Target, pantetheine-phosphate adenylyltransferase from Eubacteriales: MTKKAVITGSFNPVTSGHLFLLEQAQKLFDEVYMVILTNPEKTYKLSLEKRLSLLKDAVKPFDNVKIFAYDGFACDFCLSVGANLMLRGVRNDKDLQYELDLRRQNLEYKGIDTMILVTDEKHKNVSSTYVREHGHE

Starting nanobody: QVQLVESGGGLVQPGGRLRLSCAASGFTDEILMMQWYRQSPGTERELVAAILIDSGSTDYGDSVKGRFTISRDNAKTTVYLEMNSLKPEDTATYYCSAVTEIRTYWGRGTQVTVSS

Backbone model:
């Protein structure tokens, strides 16, 4: 049975924290989907084209990574590709509470669980906002 | 110009069958996955079926598993939804979607009505 994981996000832009998640996911899963979730009601600082370009460049060192830009619920994407788990990262207590709420909603909606990874110390304070303001780290 | 055109909807009695088609045209980016969704008034869209275009791997929503089959033509530009053992709760507008690296595209939908 092929183990598949889904990493979702706006990737606005992709960060070293996201790449840490991908690195861990490749140790545990056979295929990893990196999914840009689009929301036409949100305004993003970076265009989808730019976010996609940066993401493609960042994942080049990794094997068996597939990129999708998806307009829909993350759980429906998971079901569509036969993925059993979403993978999310947390840096602090505020992130954790947010991710626990999302996990509960996703379990209730379609029974898709979430594996939550704590970002290591060197990535702890990196966010897409930080990267936009200070350059790539 | 990118288009997704659904066809094959209609009125059918409970226990009947229908075959929906979704033809994709005008795409300049590779279609990675095609899906069928459905929506009744006052509800959110529900995933019905999906097919990964390159591998042909398929997946289904629980409510239709065993009754519906998604497939694609040899040219990989048209997907089908064979719907068997139709029930009144299958009544909905059925939408086709195409997912690429750069965005998701939606068709305008085709109506399926199951009633006696």
């Amino acid at each position: 049975m092929t183990k598949k994981a889904v990493i979702t996000g706006s990737f606005n832009p992709v960060t070293s924290g996201h790449l840490f998640l991908l690195e861990q996911a490749q140790k545990l899963f056979d295929e990893v989907y990196m999914v840009i979730l689009t929301n036409p009601e949100k305004t993003y600082k970076l265009s989808l084209e730019k976010r996609l370009s940066l993401l493609k460049d960042a994942v080049k060192p990794f094997d068996n990574v597939k990129i999708f830009a998806y307009d829909g619920f993350a759980c429906d994407f998971c079901l569509s590709v036969g993925a059993n788990l979403m993978l999310r990262g947390v840096r602090n207590d505020k992130d954790l509470q947010y991710e626990l709420d999302l996990r509960r909603q996703n379990l209730e909606y379609k029974g898709i669980d979430t594996m939550i990874l704590v970002t290591d110390e060197k990535h702890k304070n990196v966010s897409s906002t930080y990267v936009r303001e200070h350059g790539h780290e | 110009q990118v288009q997704l055109v659904e066809s094959g909807g209609g009125l059918v009695q409970p226990g009947g069958r229908l075959r929906l088609s979704c033809a994709a045209s005008g795409f300049t980016d590779e279609i990675l996955m095609m899906q069928w969704y459905r929506q009744s008034p006052g509800t959110e869209r529900e995933l019905v079926a999906a097919i990964l275009i390159d591998s042909g791997s398929t997946d289904y929503g629980d409510s239709v598993k065993g009754r519906f089959t998604i497939s694609r033509d040899n040219a990989k530009t048209t997907v089908y939804l064979e719907m068997n053992s139709l029930k009144p709760e299958d009544t909905a507008t059925y939408y086709c979607s195409a997912v690429t690296e750069i965005r998701t595209y939606w068709g305008r939908g085709t109506q399926v009505t199951v009633s006696s």

The site centred on a target strand, I67 to Y70, the loop following it, and a helix running through D76 to V81, with L52 and K56 alongside. The nanobody met it with all three CDR loops and several framework residues. Its numbering is sequential, and every mutation below is on the nanobody. All structures and binding changes here were computed by a model, and none was seen in an experiment.

## Variant 1: positions 101 and 104

Two CDR3 mutations came together: E to F at position 101 and T to Y at position 104. E101 formed a salt bridge with target K56, while T104 hydrogen-bonded to the backbone of target A69 and D71. The result was a large predicted loss, with no reliable binding pose. Trading two polar anchors for bulky rings was probably responsible, though their shares cannot be separated.

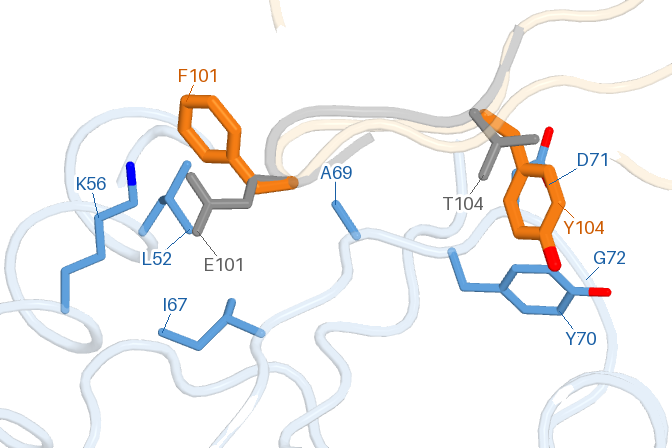
Positions 101 (E to F) and 104 (T to Y) overlaid on the earlier pose near target K56, A69 and D71, with old side chains gray, new ones orange and target residues blue. Only one of the repeated predictions is pictured each time, with dashes for its possible hydrogen bonds; the text counts only contacts that most of the models share.

## Variant 2: position 103

The mutation was R to Y at position 103, where the CDR3 arginine only grazed target A69. This variant was predicted to bind more weakly. Tyrosine brushed target L48 and A69, but the backbone hydrogen bond between binder T100 and A69 disappeared, suggesting that the ring disturbed the loop.

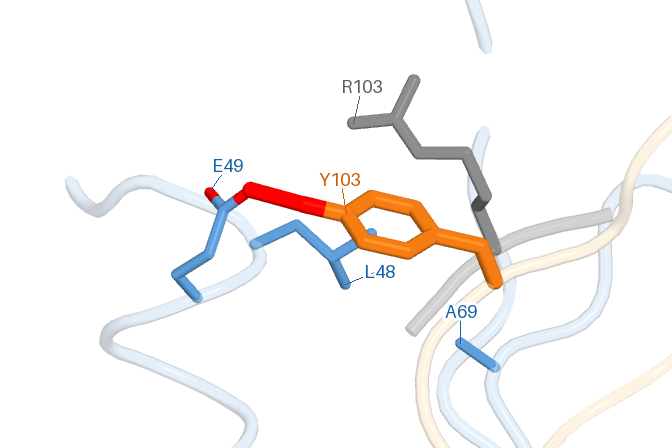
R to Y at position 103, with target L48, E49 and A69.

## Variant 3: position 103

The same lightly touching arginine was replaced again, R to G at position 103. A predicted gain made this the current lead. Glycine also just brushed target A69, so contacts did not explain the gain. Its backbone freedom may have let CDR3 settle more comfortably.

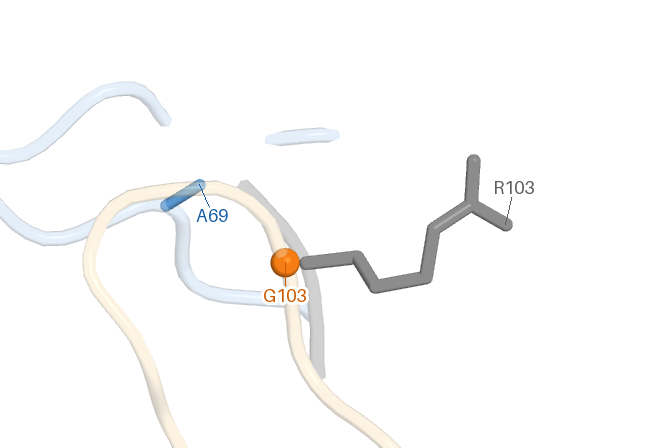
R to G at position 103, beside target A69.

## Variant 4: position 32

In CDR1, L to Q at position 32 replaced a leucine resting against target F68. Predicted binding was essentially unchanged, and the mutation was not kept. Glutamine preserved that contact and added a hydrogen bond to the target's I67 backbone, which perhaps only repaid the cost of shedding water.

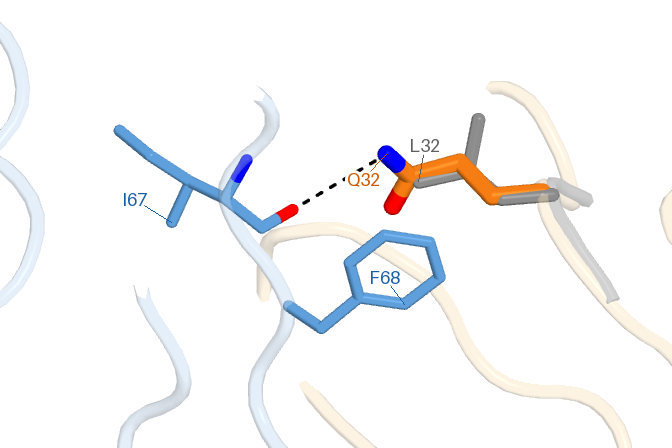
L to Q at position 32, with target I67 and F68.

## Variant 5: positions 35 and 104

Q to D at position 35 was paired with T to I at position 104. Q35, in CDR1, hydrogen-bonded to target Y70 and S80, and T104 to the backbone of target A69 and D71. The pair was predicted to bind far more weakly, and the model could not place it with confidence. Aspartate is shorter than glutamine and isoleucine lacks a hydroxyl, so either could have broken those bonds.

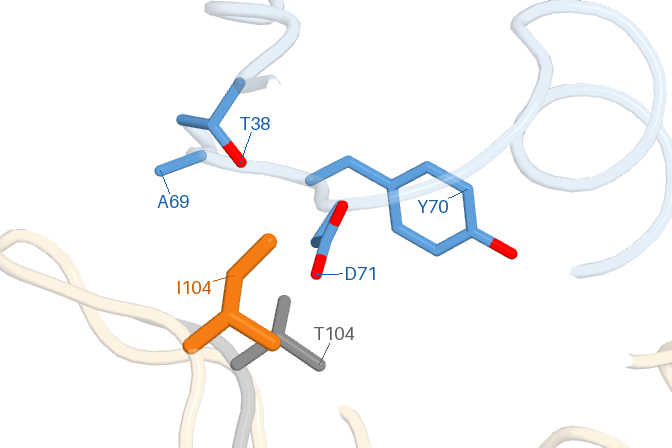
T to I at position 104, with target A69, Y70 and D71.

## Variant 6: position 100

T to D at position 100 altered the CDR3 residue whose backbone hydrogen-bonded to that of target A69. A large predicted loss followed. Aspartate made no lasting target contact, and new contacts of binder M33 with target F68 and binder E44 with target F73 did not compensate. Threonine favors extended backbones, so it may have held the loop in shape for pairing.

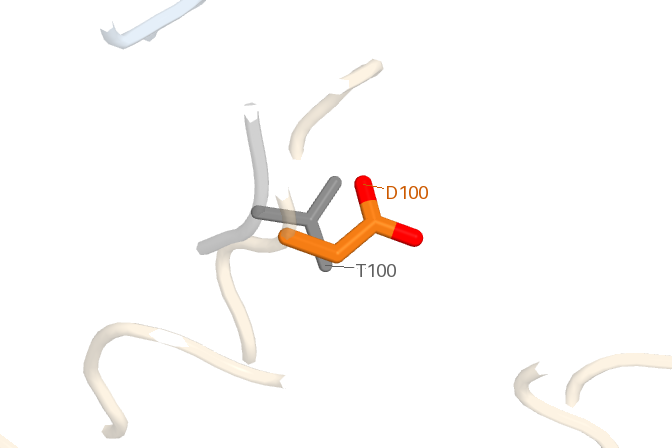
T to D at position 100, with no target residue near enough to draw.

## Variant 7: position 103

Next came G to L at position 103, where glycine lay in glancing contact with target A69. Predicted binding weakened sharply, and no dependable pose emerged. The loop probably had little room for leucine, or needed glycine's flexibility.

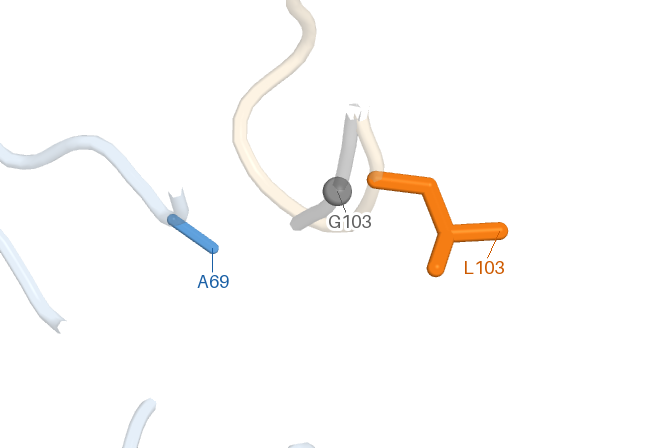
G to L at position 103, beside target A69.

## Variant 8: position 103

G to D at position 103 put a charge on that same spot by target A69. This brought a large predicted loss. The pose shifted, with the aspartate close to the like-charged target D71. Repulsion may have added to the cost of giving up glycine.

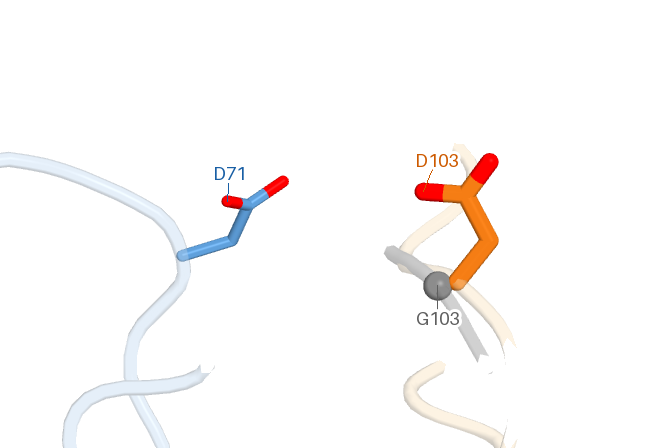
G to D at position 103 near target D71, with the old binder overlaid on the new pose.

## Variant 9: position 104

T to D at position 104 replaced the threonine that lay against target D71 and bonded to the backbone there and at A69. The variant was predicted to bind much more weakly, and its placement was uncertain. Aspartate cannot donate a side-chain hydrogen bond as threonine does, and would likely repel D71.

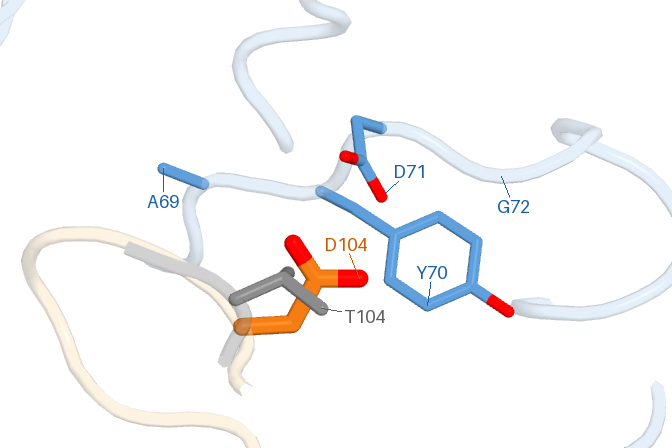
T to D at position 104, with target A69 to G72.

## Variant 10: positions 34 and 59

M to V at position 34 accompanied D to M at position 59. M34, in CDR1, had no steady contact with the target. D59, in CDR2, touched target L79 and S80 and hydrogen-bonded to the G82 backbone. The pair was predicted to bind more tightly and became the current lead.

V34 made no steady contact either, while M59 kept the packing without the hydrogen bond. Target Y70 gained contact with binder T104 and lost it with binder M33. Methionine may suit the nonpolar L79 better than a charge does, but V34 could have helped from within the nanobody.

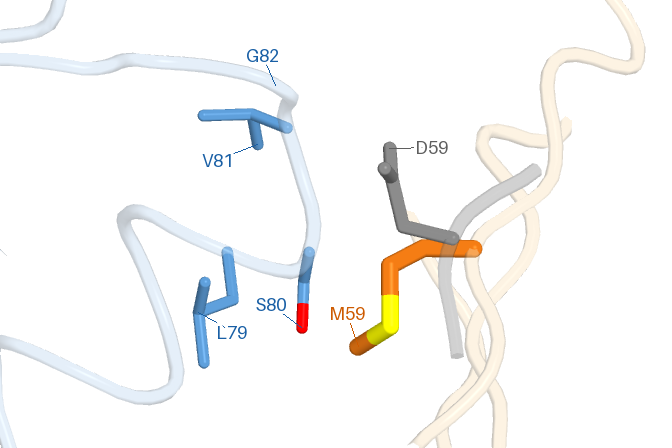
D to M at position 59, with target L79 to G82.

## Variant 11: positions 101 and 102

E to Y at position 101 was combined with I to K at position 102. E101 lay against target I67 and made the K56 salt bridge, and I102 rested on target L52. The predicted loss was large. In a shifted pose, Y101 made a backbone hydrogen bond with target Q97, K102 skimmed target L96, and binder T100 no longer paired with target A69. Removing both a charge pair and a hydrophobic contact probably unmoored CDR3.

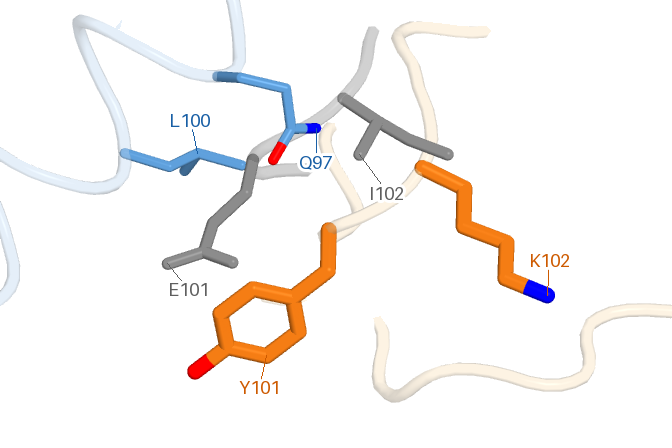
Positions 101 (E to Y) and 102 (I to K) near target Q97 and L100, with the old binder overlaid on the new pose.

## Variant 12: positions 32 and 102

This variant carried L to I at position 32 and I to S at position 102, where the old residues touched target F68 and L52, respectively. It was predicted to bind more weakly. The nanobody took a different pose, with I32 on target L100 and S102 grazing target D93 and L96. Serine was plausibly too small and polar for target L52, though neither mutation was tested alone.

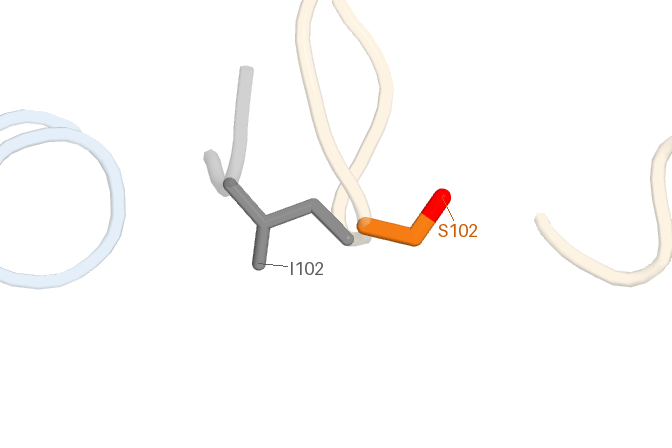
I to S at position 102, with the old binder overlaid on the new pose and no target residue within drawing range.

## Variant 13: position 32

L to Q at position 32 was tried on the current lead, whose leucine still leaned on target F68. Predicted binding held level, and the lead stood. Glutamine again touched F68 and bonded to the target's I67 backbone, apparently without net benefit.

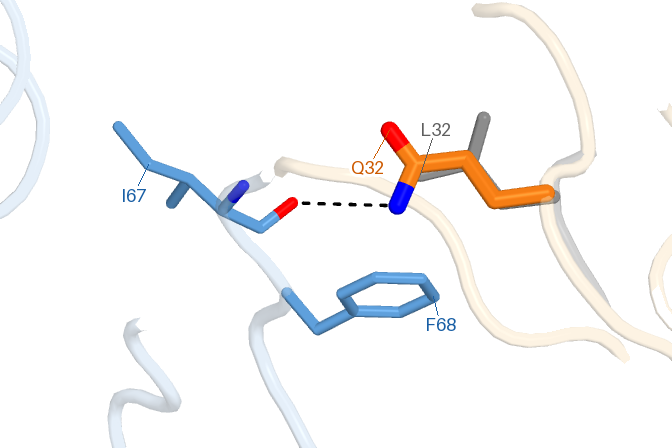
L to Q at position 32, beside target I67 and F68.

## Variant 14: position 32

The leucine on target F68 was then changed differently, L to P at position 32. The predicted gain made this variant the current lead. Proline kept the F68 contact, binder M33 reached target V81, and binder T104 lost touch with target Y70. Since leucine and glutamine also met F68, proline's advantage may have come from stiffening CDR1.

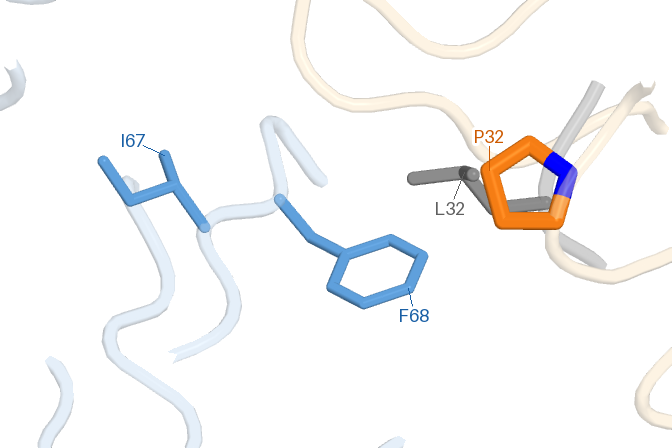
L to P at position 32, with target I67 and F68.

## Variant 15: positions 33 and 103

M to W at position 33 came with G to V at position 103. M33 nestled among target F77, S80 and V81, while G103 brushed target A69. A large predicted loss resulted, with no convincing pose. Tryptophan may have overfilled its niche, but the other replacements of G103 suggested that valine alone could have sufficed.

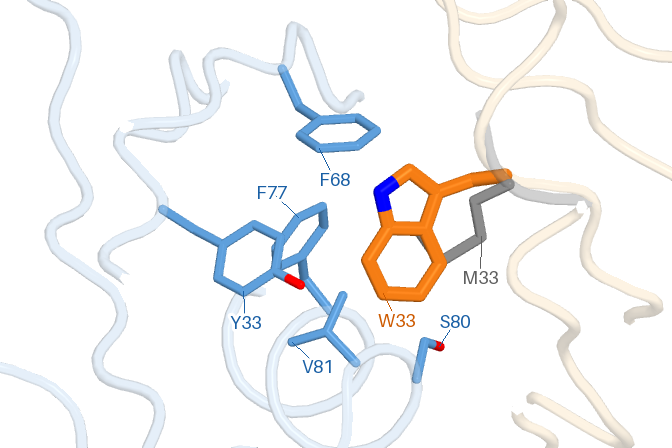
M to W at position 33, overlaid on the earlier pose near target F68, F77, S80 and V81.

## Variant 16: position 99

V to A at position 99 trimmed a CDR3 side chain lying against target F68 and Y70. Predicted binding hardly moved, so valine stayed. Alanine still reached both rings, and binder E101 gained a backbone hydrogen bond with target A69, which may have offset the lost bulk.

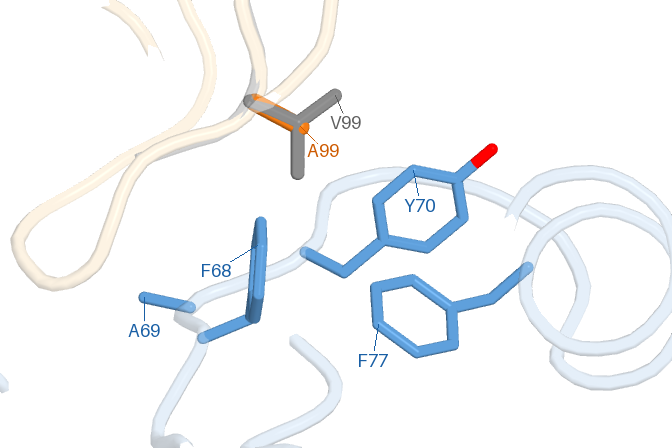
V to A at position 99, with target F68, Y70 and F77.

## Variant 17: position 35

Q to Y at position 35 replaced the glutamine that hydrogen-bonded to target Y70 and S80. The variant was predicted to bind far more weakly. Tyrosine touched both but bonded only to S80. Binder M33 traded target S80 for F68, and binder V99 lost F68, so the ring probably crowded its neighbors.

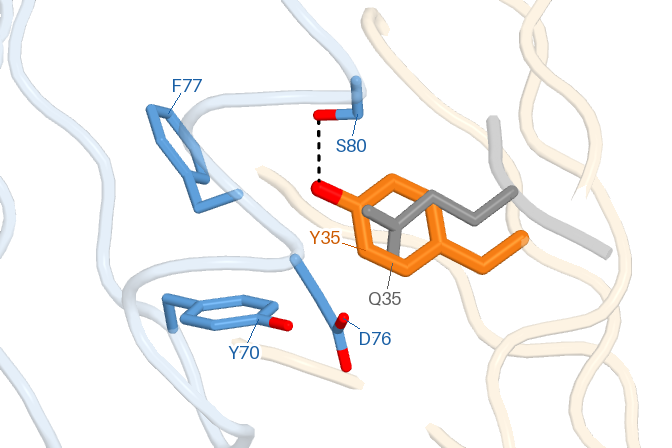
Q to Y at position 35, with target Y70, D76, F77 and S80.

## The resulting design

Variant 14 was the best overall, carrying P32, V34, M59 and G103. It had a confidently modelled interface and was predicted to bind far more tightly than the starting nanobody.

Final sequence: QVQLVESGGGLVQPGGRLRLSCAASGFTDEIPMVQWYRQSPGTERELVAAILIDSGSTMYGDSVKGRFTISRDNAKTTVYLEMNSLKPEDTATYYCSAVTEIGTYWGRGTQVTVSS

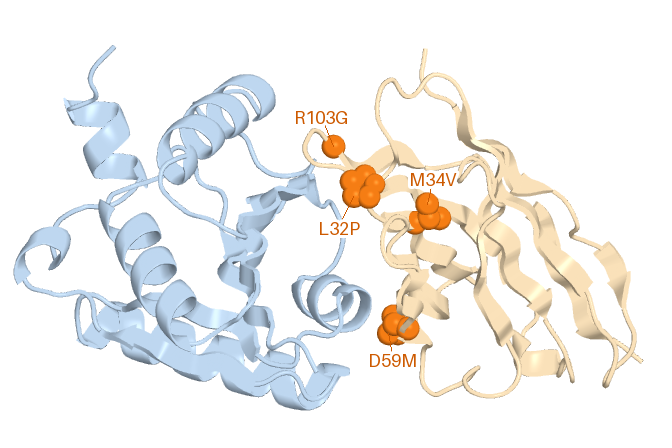
The final complex, with the target pale blue, the binder pale orange and the mutated side chains as orange spheres.

## What this target wants

The predictions favored a precisely fitted polar core. Binder Q35 bridged target Y70 and S80, with binder Y37 bonding to Y70 and D76. In CDR3, T100 paired with the target's A69 backbone, T104 offered a hydroxyl to the backbone at A69 and D71, and E101 met target K56. Binder W106 also bonded to D71.

Around this core, the model favored modest nonpolar side chains: P32 on target F68, M33 by F77 and V81, valine or alanine at 99 against F68 and Y70, and I102 on target L52. M59 on target L79 was supported only together with V34. Position 103 did best as glycine, although it hardly touched the target.

The predictions argued against aspartate at 100, negative charge near target D71, a bulky ring at 35, any of the tested side chains at 103, and replacing several CDR3 anchors at once.